Scientist: A tryptophan set in a loop, among prolines and a tyrosine, is the standout residue of this site on NsrR, an HTH-type transcriptional regulator from Bacillota.

The target reads: MQLLIQSGDLGPKWFHVALRAIVLMAESKELLKSNVIAETLGEDATFIRKMLAKLAEQDYVQAHSGRYGGYCLNKTPAQITMQDIYKVLGNDNETPYWSVPSTGSERFISMVIAKAEKTFQSVLADYTIQDILENRSQ

The starting 84-residue minibinder reads: GGGDDDDDDDEAFQETLRREEISFQAIIAFIALAPLLRKMARNGASEDDMEAAVVVMRQAIEFMNPEAKKFHKPELKSVLKEVQ

Predicted complex (target, then binder):
């Protein structure tokens, strides 16, 4: 409980890293190389490169080859929801990784958990990268 | 950045995505079940229903910390008591 509140984490660590990378690209007037993004965020360079490749596959990011190449956003921040980014990297498997014991209330308990997961995703759909940019203080 | 894709690097990347998502889903389950347990206790839910919810919370803790299976049950029970 307290760890989520203190860190301000929104989902898995890779989700928070992806959002930060996108914000960095959105604020840059220049193409950013993957190693620059990794160094700026303090993240593993191989992980960032693989993440950017996934975002490029789904057309959220554009990769430019060559000496002066790098990455930039391929959509405006207002066109990208937080849910869009979660879906690019996340598992879309609808089956949970655990089971609820059969006691007569197992369906209700499963429904509560599924609803909590769906509610998290629906909140992400309400916010865009532009919302992050407009509310970023620092 | 080059387009150098190592199969070992791809496996490590995907495992990181999976591990962190599983841990997060366990946190969501933990957050969702704690208020439910408190509400069930206040409303006089059966012991069987309370135990089922506790079992799911134990499973969520084990997913959040894979090493938890190596610890004695008292450590897990101590965490579960903090929920109540």
């Amino acid at each position: 409980m307290q760890l989520l509140i203190q860190s301000g984490d929104l989902g898995p660590k890779w989700f928070h890293v992806a959002l930060r990378a996108i914000v960095l690209m959105a604020e840059s007037k220049e193409l950013l190389k993957s190693n620059v993004i990794a160094e700026t965020l303090g993240e593993d360079a191989t992980f960032i490169r693989k993440m950017l490749a996934k975002l490029a596959e789904q057309d959220y990011v554009q990769a430019h080859s060559g000496r002066y190449g790098g990455y930039c956003l391929n959509k405006t921040p207002a066109q990208i929801t937080m849910q869009d980014i979660y879906k690019v990297l996340g598992n879309d498997n609808e089956t949970p990784y655990w089971s609820v014991p059969s006691t007569g209330s197992e369906r209700f308990i499963s429904m509560v958990i599924a609803k909590a997961e769906k509610t998290f995703q629906s909140v992400l759909a309400d916010y865009t990268i532009q919302d992050i940019l407009e509310n970023r203080s620092q | 950045g080059g387009g150098d894709d190592d199969d070992d690097d791809d496996e490590a990347f995907q495992e990181t995505l999976r591990r962190e998502e599983i841990s997060f889903q366990a946190i969501i389950a933990f957050i969702a079940l704690a208020p439910l347990l408190r509400k069930m206790a206040r409303n006089g839910a059966s012991e069987d229903d309370m135990e089922a919810a506790v079992v799911v919370m134990r499973q969520a803790i084990e997913f959040m910390n894979p090493e938890a299976k190596k610890f004695h049950k008292p450590e897990l029970k101590s965490v579960l008591k903090e929920v109540q």

How does the binder sit?

Colleague: Its first helix runs from the target's Phe47 and Lys50, past Trp14, to Phe120 and Ile113. Its second follows the target loop carrying that standout residue, Trp98. All structures and effects here are computed, from comparisons of predicted interfaces, and none is measured. Each trial is compared with the reference, the best design so far.

Scientist: Will changing the binder's Phe24 to Trp and Leu33 to Val let it engage more strongly?

Colleague: No, about as strongly, by prediction. Both lie in the first helix. Trp24 keeps the phenylalanine's contacts with target Gly11, Pro12 and Phe120 and adds Leu10, while Val33 still meets target Ile113. Elsewhere, contacts with target Val112 and Trp98 are lost. There seems to be room for a larger ring, but the reference stays.

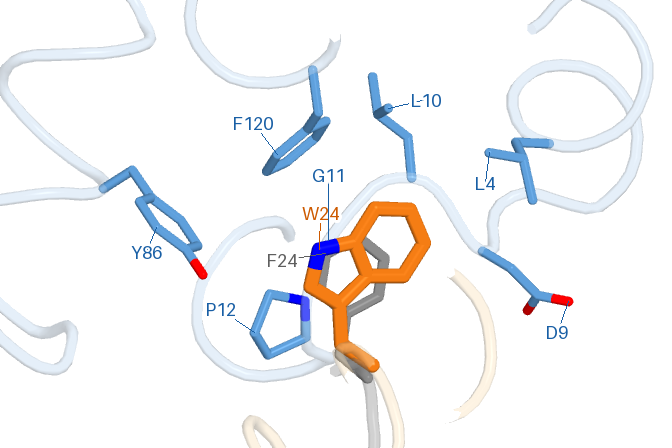
Phe24 to Trp near target Leu10, Gly11, Pro12 and Phe120, with the old side chain gray, the new one orange and target residues blue. Dashes in these pictures mark polar contacts in a single prediction; only those that persist from model to model count as bonds in the text.

Scientist: What is the predicted binding consequence of Ala12 to Glu?

Colleague: None. Neither residue makes lasting contact with the target from this first-helix position, so the added charge presumably finds no partner.

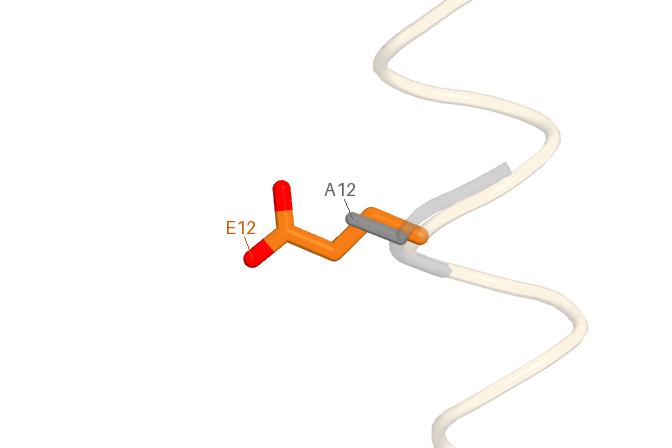
Ala12 to Glu, with no target residue close enough to draw.

Scientist: Do Gln25 to Met, Ala26 to Ile and Val56 to Ile disrupt association?

Colleague: Yes, association is predicted to suffer. In the first helix, position 25 loses its faint touch on target Trp98 and Glu117, and position 26 leaves Trp98. In the second, Ile56 trades target Val100 for Ser105, Glu106 and Ile109. The binder shifts, and its Glu21 loses a hydrogen bond to target Tyr86. Added bulk may spoil a close fit, though no single change can be blamed.

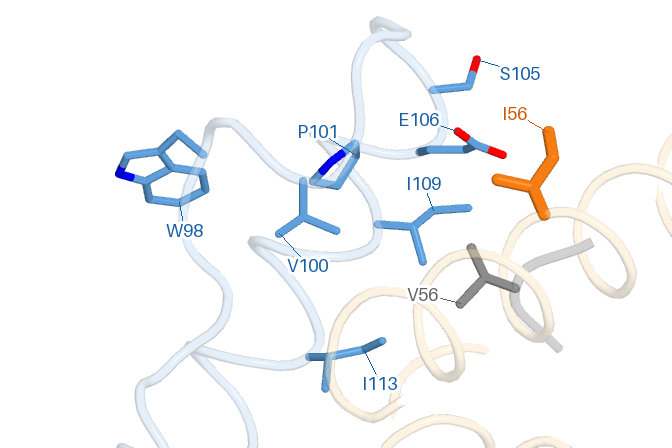
Val56 to Ile among target Val100, Ser105, Glu106 and Ile109.

Scientist: Will Leu17 to Phe give stronger engagement?

Colleague: No, much weaker in the prediction. Leu17, in the first helix, nestles against target Trp14 and Phe47, and its backbone hydrogen-bonds to Trp14. With Phe, the binder cannot be placed reliably. I infer that this spot suits a branched aliphatic side chain better than a broad, rigid ring.

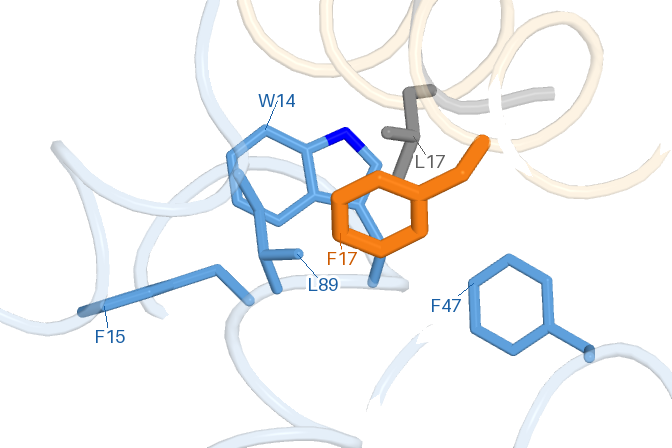
Leu17 to Phe, laid onto the reference pose, near target Trp14, Phe47 and Leu89.

Scientist: A verdict on the modelled effect of Leu17 to Phe with Phe24 to His and Phe30 to Tyr?

Colleague: Decline, and a large one. The placement is again uncertain. His24 puts a smaller, more polar ring where Phe met target Pro12 and Phe120, while Phe30, also in the first helix, had no regular partner. Phe17 alone does comparable damage, so this says little about the other changes.

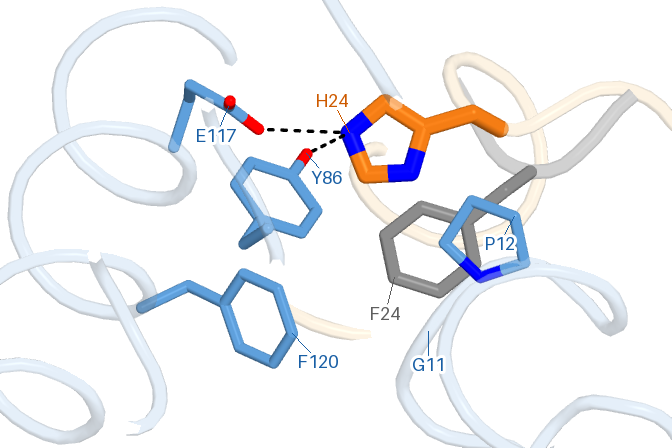
Phe24 to His near target Gly11, Pro12 and Phe120.

Scientist: Do Gln25 to Trp, Ala29 to Phe and Val55 to Leu disrupt association?

Colleague: Yes, the prediction is weaker, with no dependable arrangement. In the reference, Gln25 grazes target Trp98, first-helix Ala29 fits against Trp98 and Ile113, and second-helix Val55 rests on Pro101. Every replacement is larger, so crowding is plausible.

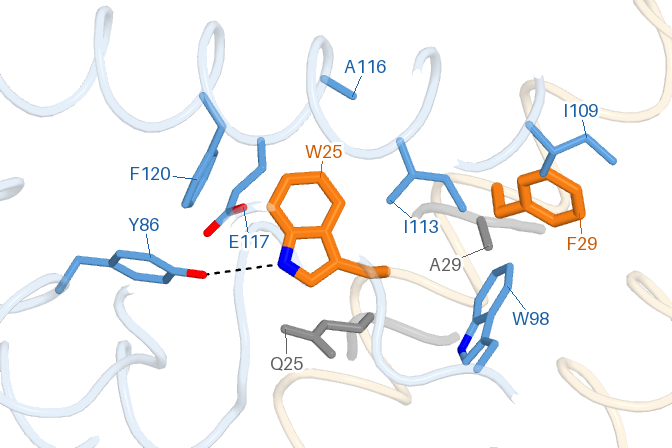
Gln25 to Trp and Ala29 to Phe near target Trp98, Ile113 and Glu117.

Scientist: Will Leu17 to Tyr and Glu20 to Gln strengthen engagement?

Colleague: No, it is predicted to be far weaker, and the binder's position is unresolved. Glu20, a helical turn beyond Leu17, lay against target Lys13 and Trp14 and hydrogen-bonded to the Trp14 backbone. Gln removes its charge, but another aromatic ring at 17 could explain the result by itself.

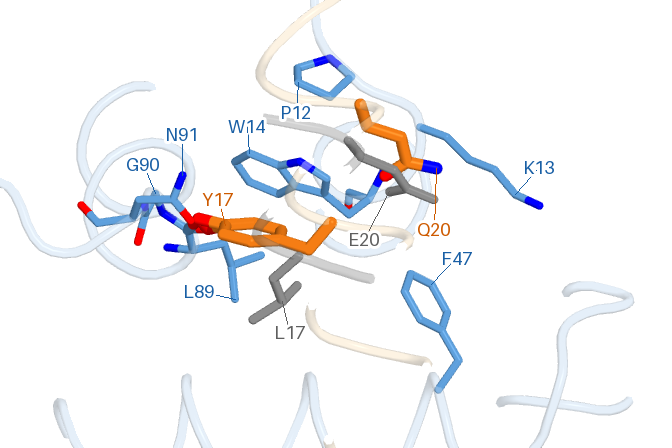
Leu17 to Tyr and Glu20 to Gln near target Lys13, Trp14 and Phe47.

Scientist: How would you sum up the prediction for Ala26 to Ser, Leu36 to Trp and Ala52 to Arg?

Colleague: Decline. No trustworthy complex emerges. Ala26 touched target Trp98, Leu36 further along the first helix covered Phe108 and Val112, and second-helix Ala52 met Thr103. Polarity or bulk may be unwelcome at these close contacts, but the effects cannot be separated.

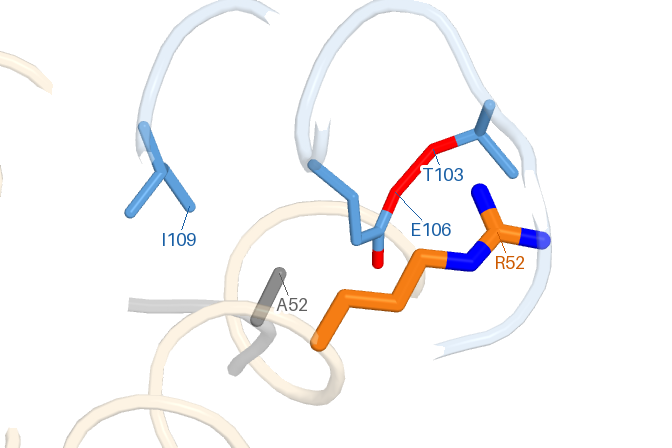
Ala52 to Arg near target Thr103, Glu106 and Ile109.

Scientist: Does Phe13 to Glu disrupt association?

Colleague: Yes, severely, according to the prediction. This first-helix ring lies against target Phe47, Met51, Lys50 and Lys54, and with Glu no convincing placement remains. The lysines might seem to invite an acid, but their long hydrocarbon stems, together with Phe47 and Met51, apparently want a hydrophobic partner.

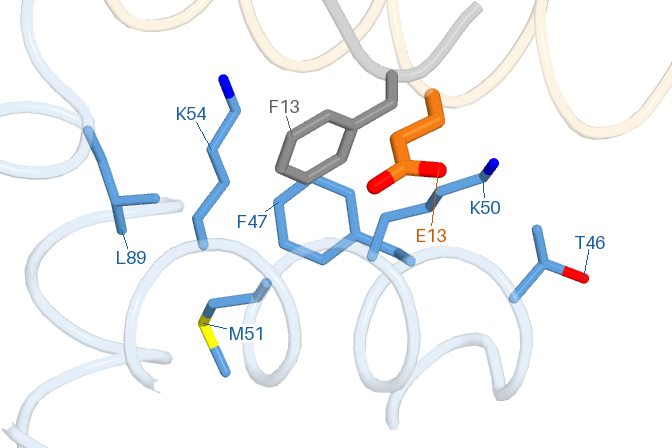
Phe13 to Glu, laid onto the reference pose, near target Phe47, Lys50, Met51 and Lys54.

Scientist: Will Asp9 to Pro and Asp10 to Glu make engagement stronger?

Colleague: No, predicted binding is about the same. Early in the first helix, Pro9 only brushes target Thr46, where Asp sat more closely, and Lys50. The longer Glu10 keeps the salt bridge to target Lys50 and adds one to Lys54, but loses close packing. Binder Ala52 also leaves target Thr103. Gains and losses may cancel.

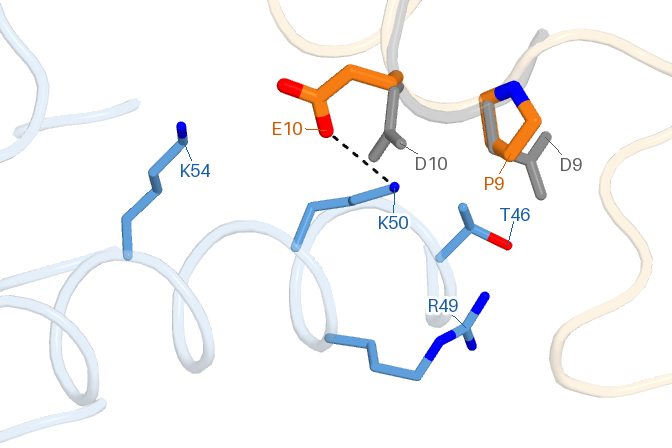
Asp9 to Pro and Asp10 to Glu near target Thr46, Lys50 and Lys54.

Scientist: What is predicted for Phe24 to Val, Ile27 to Met and Asp48 to Thr?

Colleague: Decline, a steep one. The binder's location becomes uncertain. First-helix Ile27 had no stable contact, and second-helix Asp48 only skimmed target Thr103. That makes the lost ring against target Gly11, Pro12 and Phe120 the likeliest cause, though it is not isolated.

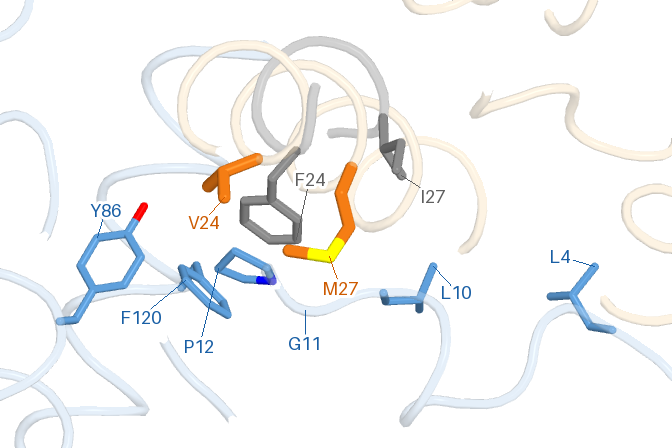
Phe24 to Val and Ile27 to Met near target Gly11, Pro12 and Phe120.

Scientist: Do Asp10 to Pro, Leu33 to Met and Asp49 to Leu disrupt association?

Colleague: Yes, modelled binding weakens. Pro10 gives up the salt bridge to target Lys50, and Met33 moves from target Ile113 to Ile109. Second-helix Leu49 hydrogen-bonds to target Ser105 through its backbone and gains Phe108 and Ile109, but contacts with Thr46 and Val112 vanish elsewhere. The new hydrophobic contacts seem not to repay the losses.

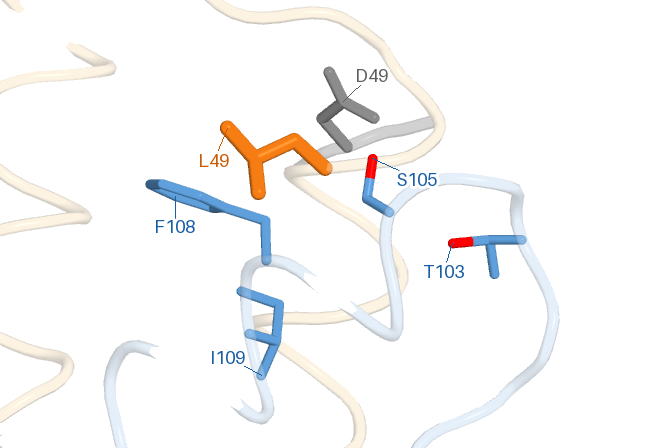
Asp49 to Leu near target Ser105, Phe108 and Ile109.

Scientist: Will Asp8 to Leu and Phe63 to Lys let the binder engage more strongly?

Colleague: Yes, more strongly in the prediction, and this becomes the reference. First-helix position 8 stays clear of the target. In the second helix, Phe63 lay on target Tyr97 and Trp98, whereas Lys63 lies along Pro96 and Trp98. Binder Leu36 gains target Ile109, while Ala52 loses Thr103. A flexible lysine stem may suit the loop, but either change could be responsible.

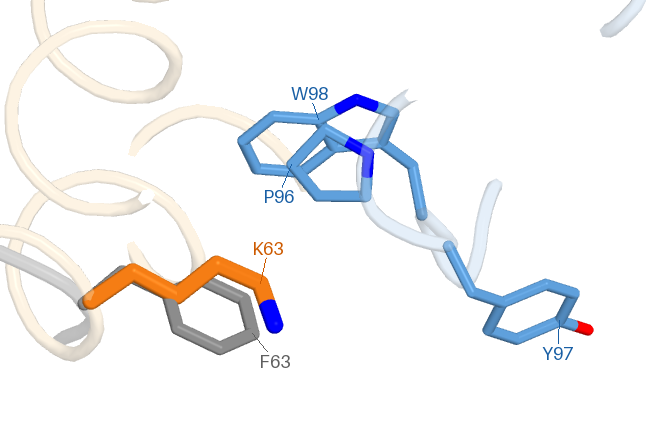
Phe63 to Lys beside target Pro96, Tyr97 and Trp98.

Scientist: A verdict on the computed consequence of Ser78 to Ala?

Colleague: Improvement, a large one, so Ala78 is carried forward. Neither residue has a steady target contact from the third helix, so direct contacts do not explain it. Alanine favors helices and might steady the fold. Elsewhere, binder Lys63 gains a hydrogen bond to the target's Tyr97 backbone, Glu21 settles against Tyr86 but loses its bond to Asn91, and Leu33 replaces Leu36 on Ile109.

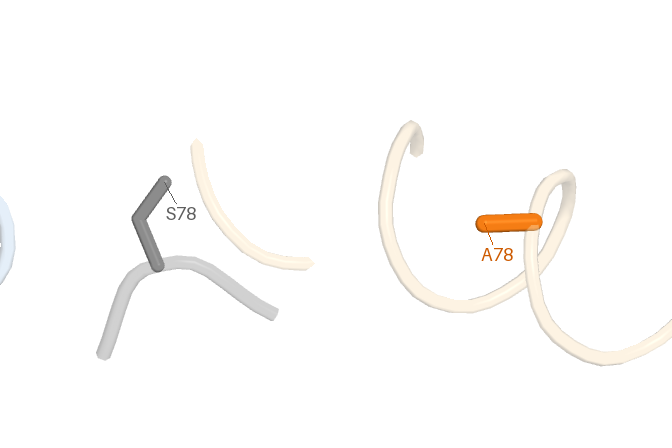
Ser78 to Ala, with the old binder laid onto the new pose and no target residue close enough to draw.

Scientist: Do Gln14 to Tyr and Arg18 to His disrupt association?

Colleague: No, predicted association is essentially unaffected, and the reference stays. Both are in the first helix. Tyr14 hydrogen-bonds to target Lys54, which Gln hardly reached, while His18 still touches target Glu94 but lacks the arginine's salt bridge. One polar interaction may simply offset the other.

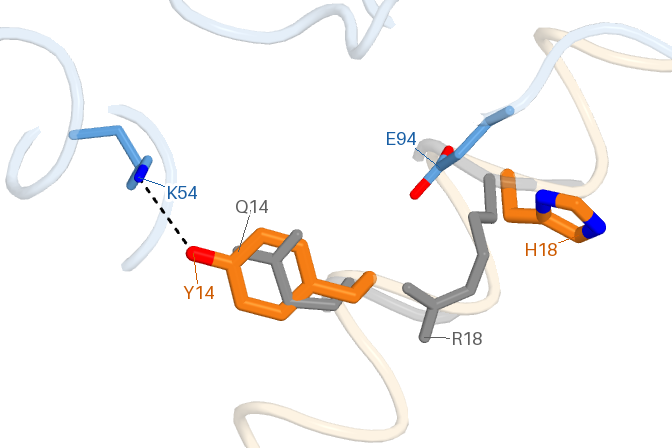
Gln14 to Tyr and Arg18 to His near target Lys54 and Glu94.

Scientist: Will Asp7 to Ser, Gln25 to Leu and His72 to Tyr strengthen engagement?

Colleague: Yes, binding is predicted to be stronger, and all three enter the reference. First-helix position 7 remains free of the target, and third-helix Tyr72 just grazes target Leu3. By now Gln25 hydrogen-bonds to target Tyr86 and leans on Pro96 and Glu117; Leu keeps the packing without the bond. Binder Glu21 gains target Pro12, while Ile28 loses Phe120. Leucine may suit the nonpolar proline, but the credit cannot be assigned.

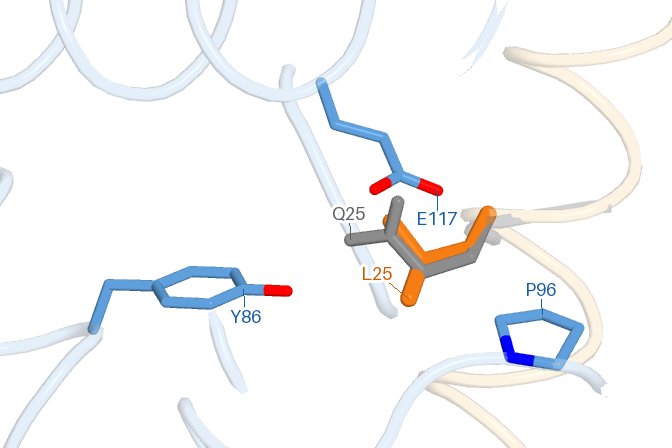
Gln25 to Leu near target Tyr86, Pro96 and Glu117.

Scientist: What verdict fits the prediction for Phe24 to Thr, Ala29 to Ser and Leu33 to Met?

Colleague: Decline, and a sharp one. Thr24 retains target Gly11 and Pro12 but falls short of Phe120. Ser29 keeps Trp98 and Ile113 while bringing a hydroxyl between them, and Met33 holds Ile109 but loses Ile113. Binder Ile28 regains Phe120, apparently too little to compensate. Thinner hydrophobic coverage is a plausible shared cause.

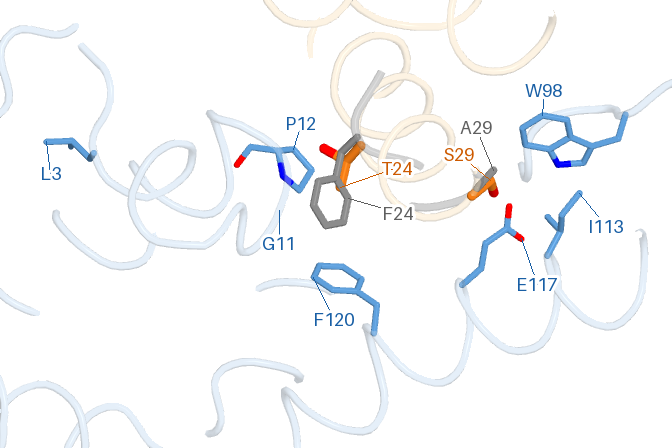
Phe24 to Thr and Ala29 to Ser near target Pro12, Trp98, Ile113 and Phe120.

Scientist: Which design comes out best overall?

Colleague: The one carrying Asp7 to Ser, Asp8 to Leu, Gln25 to Leu, Phe63 to Lys, His72 to Tyr and Ser78 to Ala. It is predicted to bind far better than the start, with a confidently modelled interface.

Its sequence is: GGGDDDSLDDEAFQETLRREEISFLAIIAFIALAPLLRKMARNGASEDDMEAAVVVMRQAIEKMNPEAKKFYKPELKAVLKEVQ

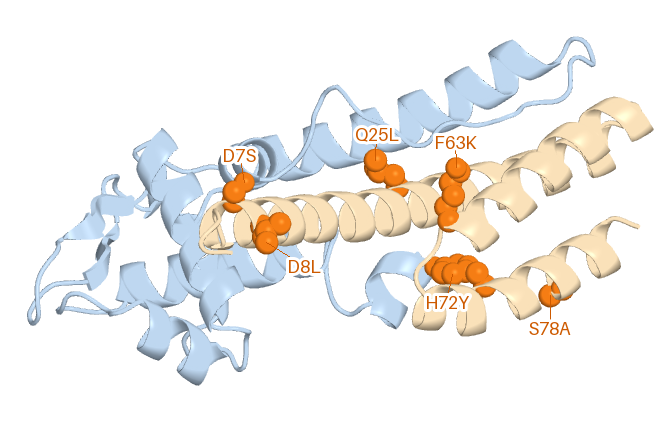
The final complex, with the target pale blue, the binder pale orange and side chains that differ from the start as orange spheres.

Scientist: So what does this target want from a binder?

Colleague: The predictions favor a hydrophobic stripe along the first helix: Phe13 against target Phe47 and Met51, Leu17 against Trp14, and a large aromatic at 24 against Pro12 and Phe120. The evidence is cleanest at 13 and 17. Further along, the best design sets small Ala29 against target Trp98, Leu25 against Pro96 and Leu33 against Ile113, while second-helix Val56, Gln59, Ala60 and Lys63 line the Trp98 loop. Its acids at 10, 20 and 21 pair with target Lys50, the Trp14 backbone and Tyr86. Away from the interface, the predictions prefer Ala to Ser at 78.

They argue against an acid at 13 or an aromatic ring at 17 and, less certainly because those changes came in groups, against small residues at 24 or extra bulk at 26 and 29 beside target Trp98.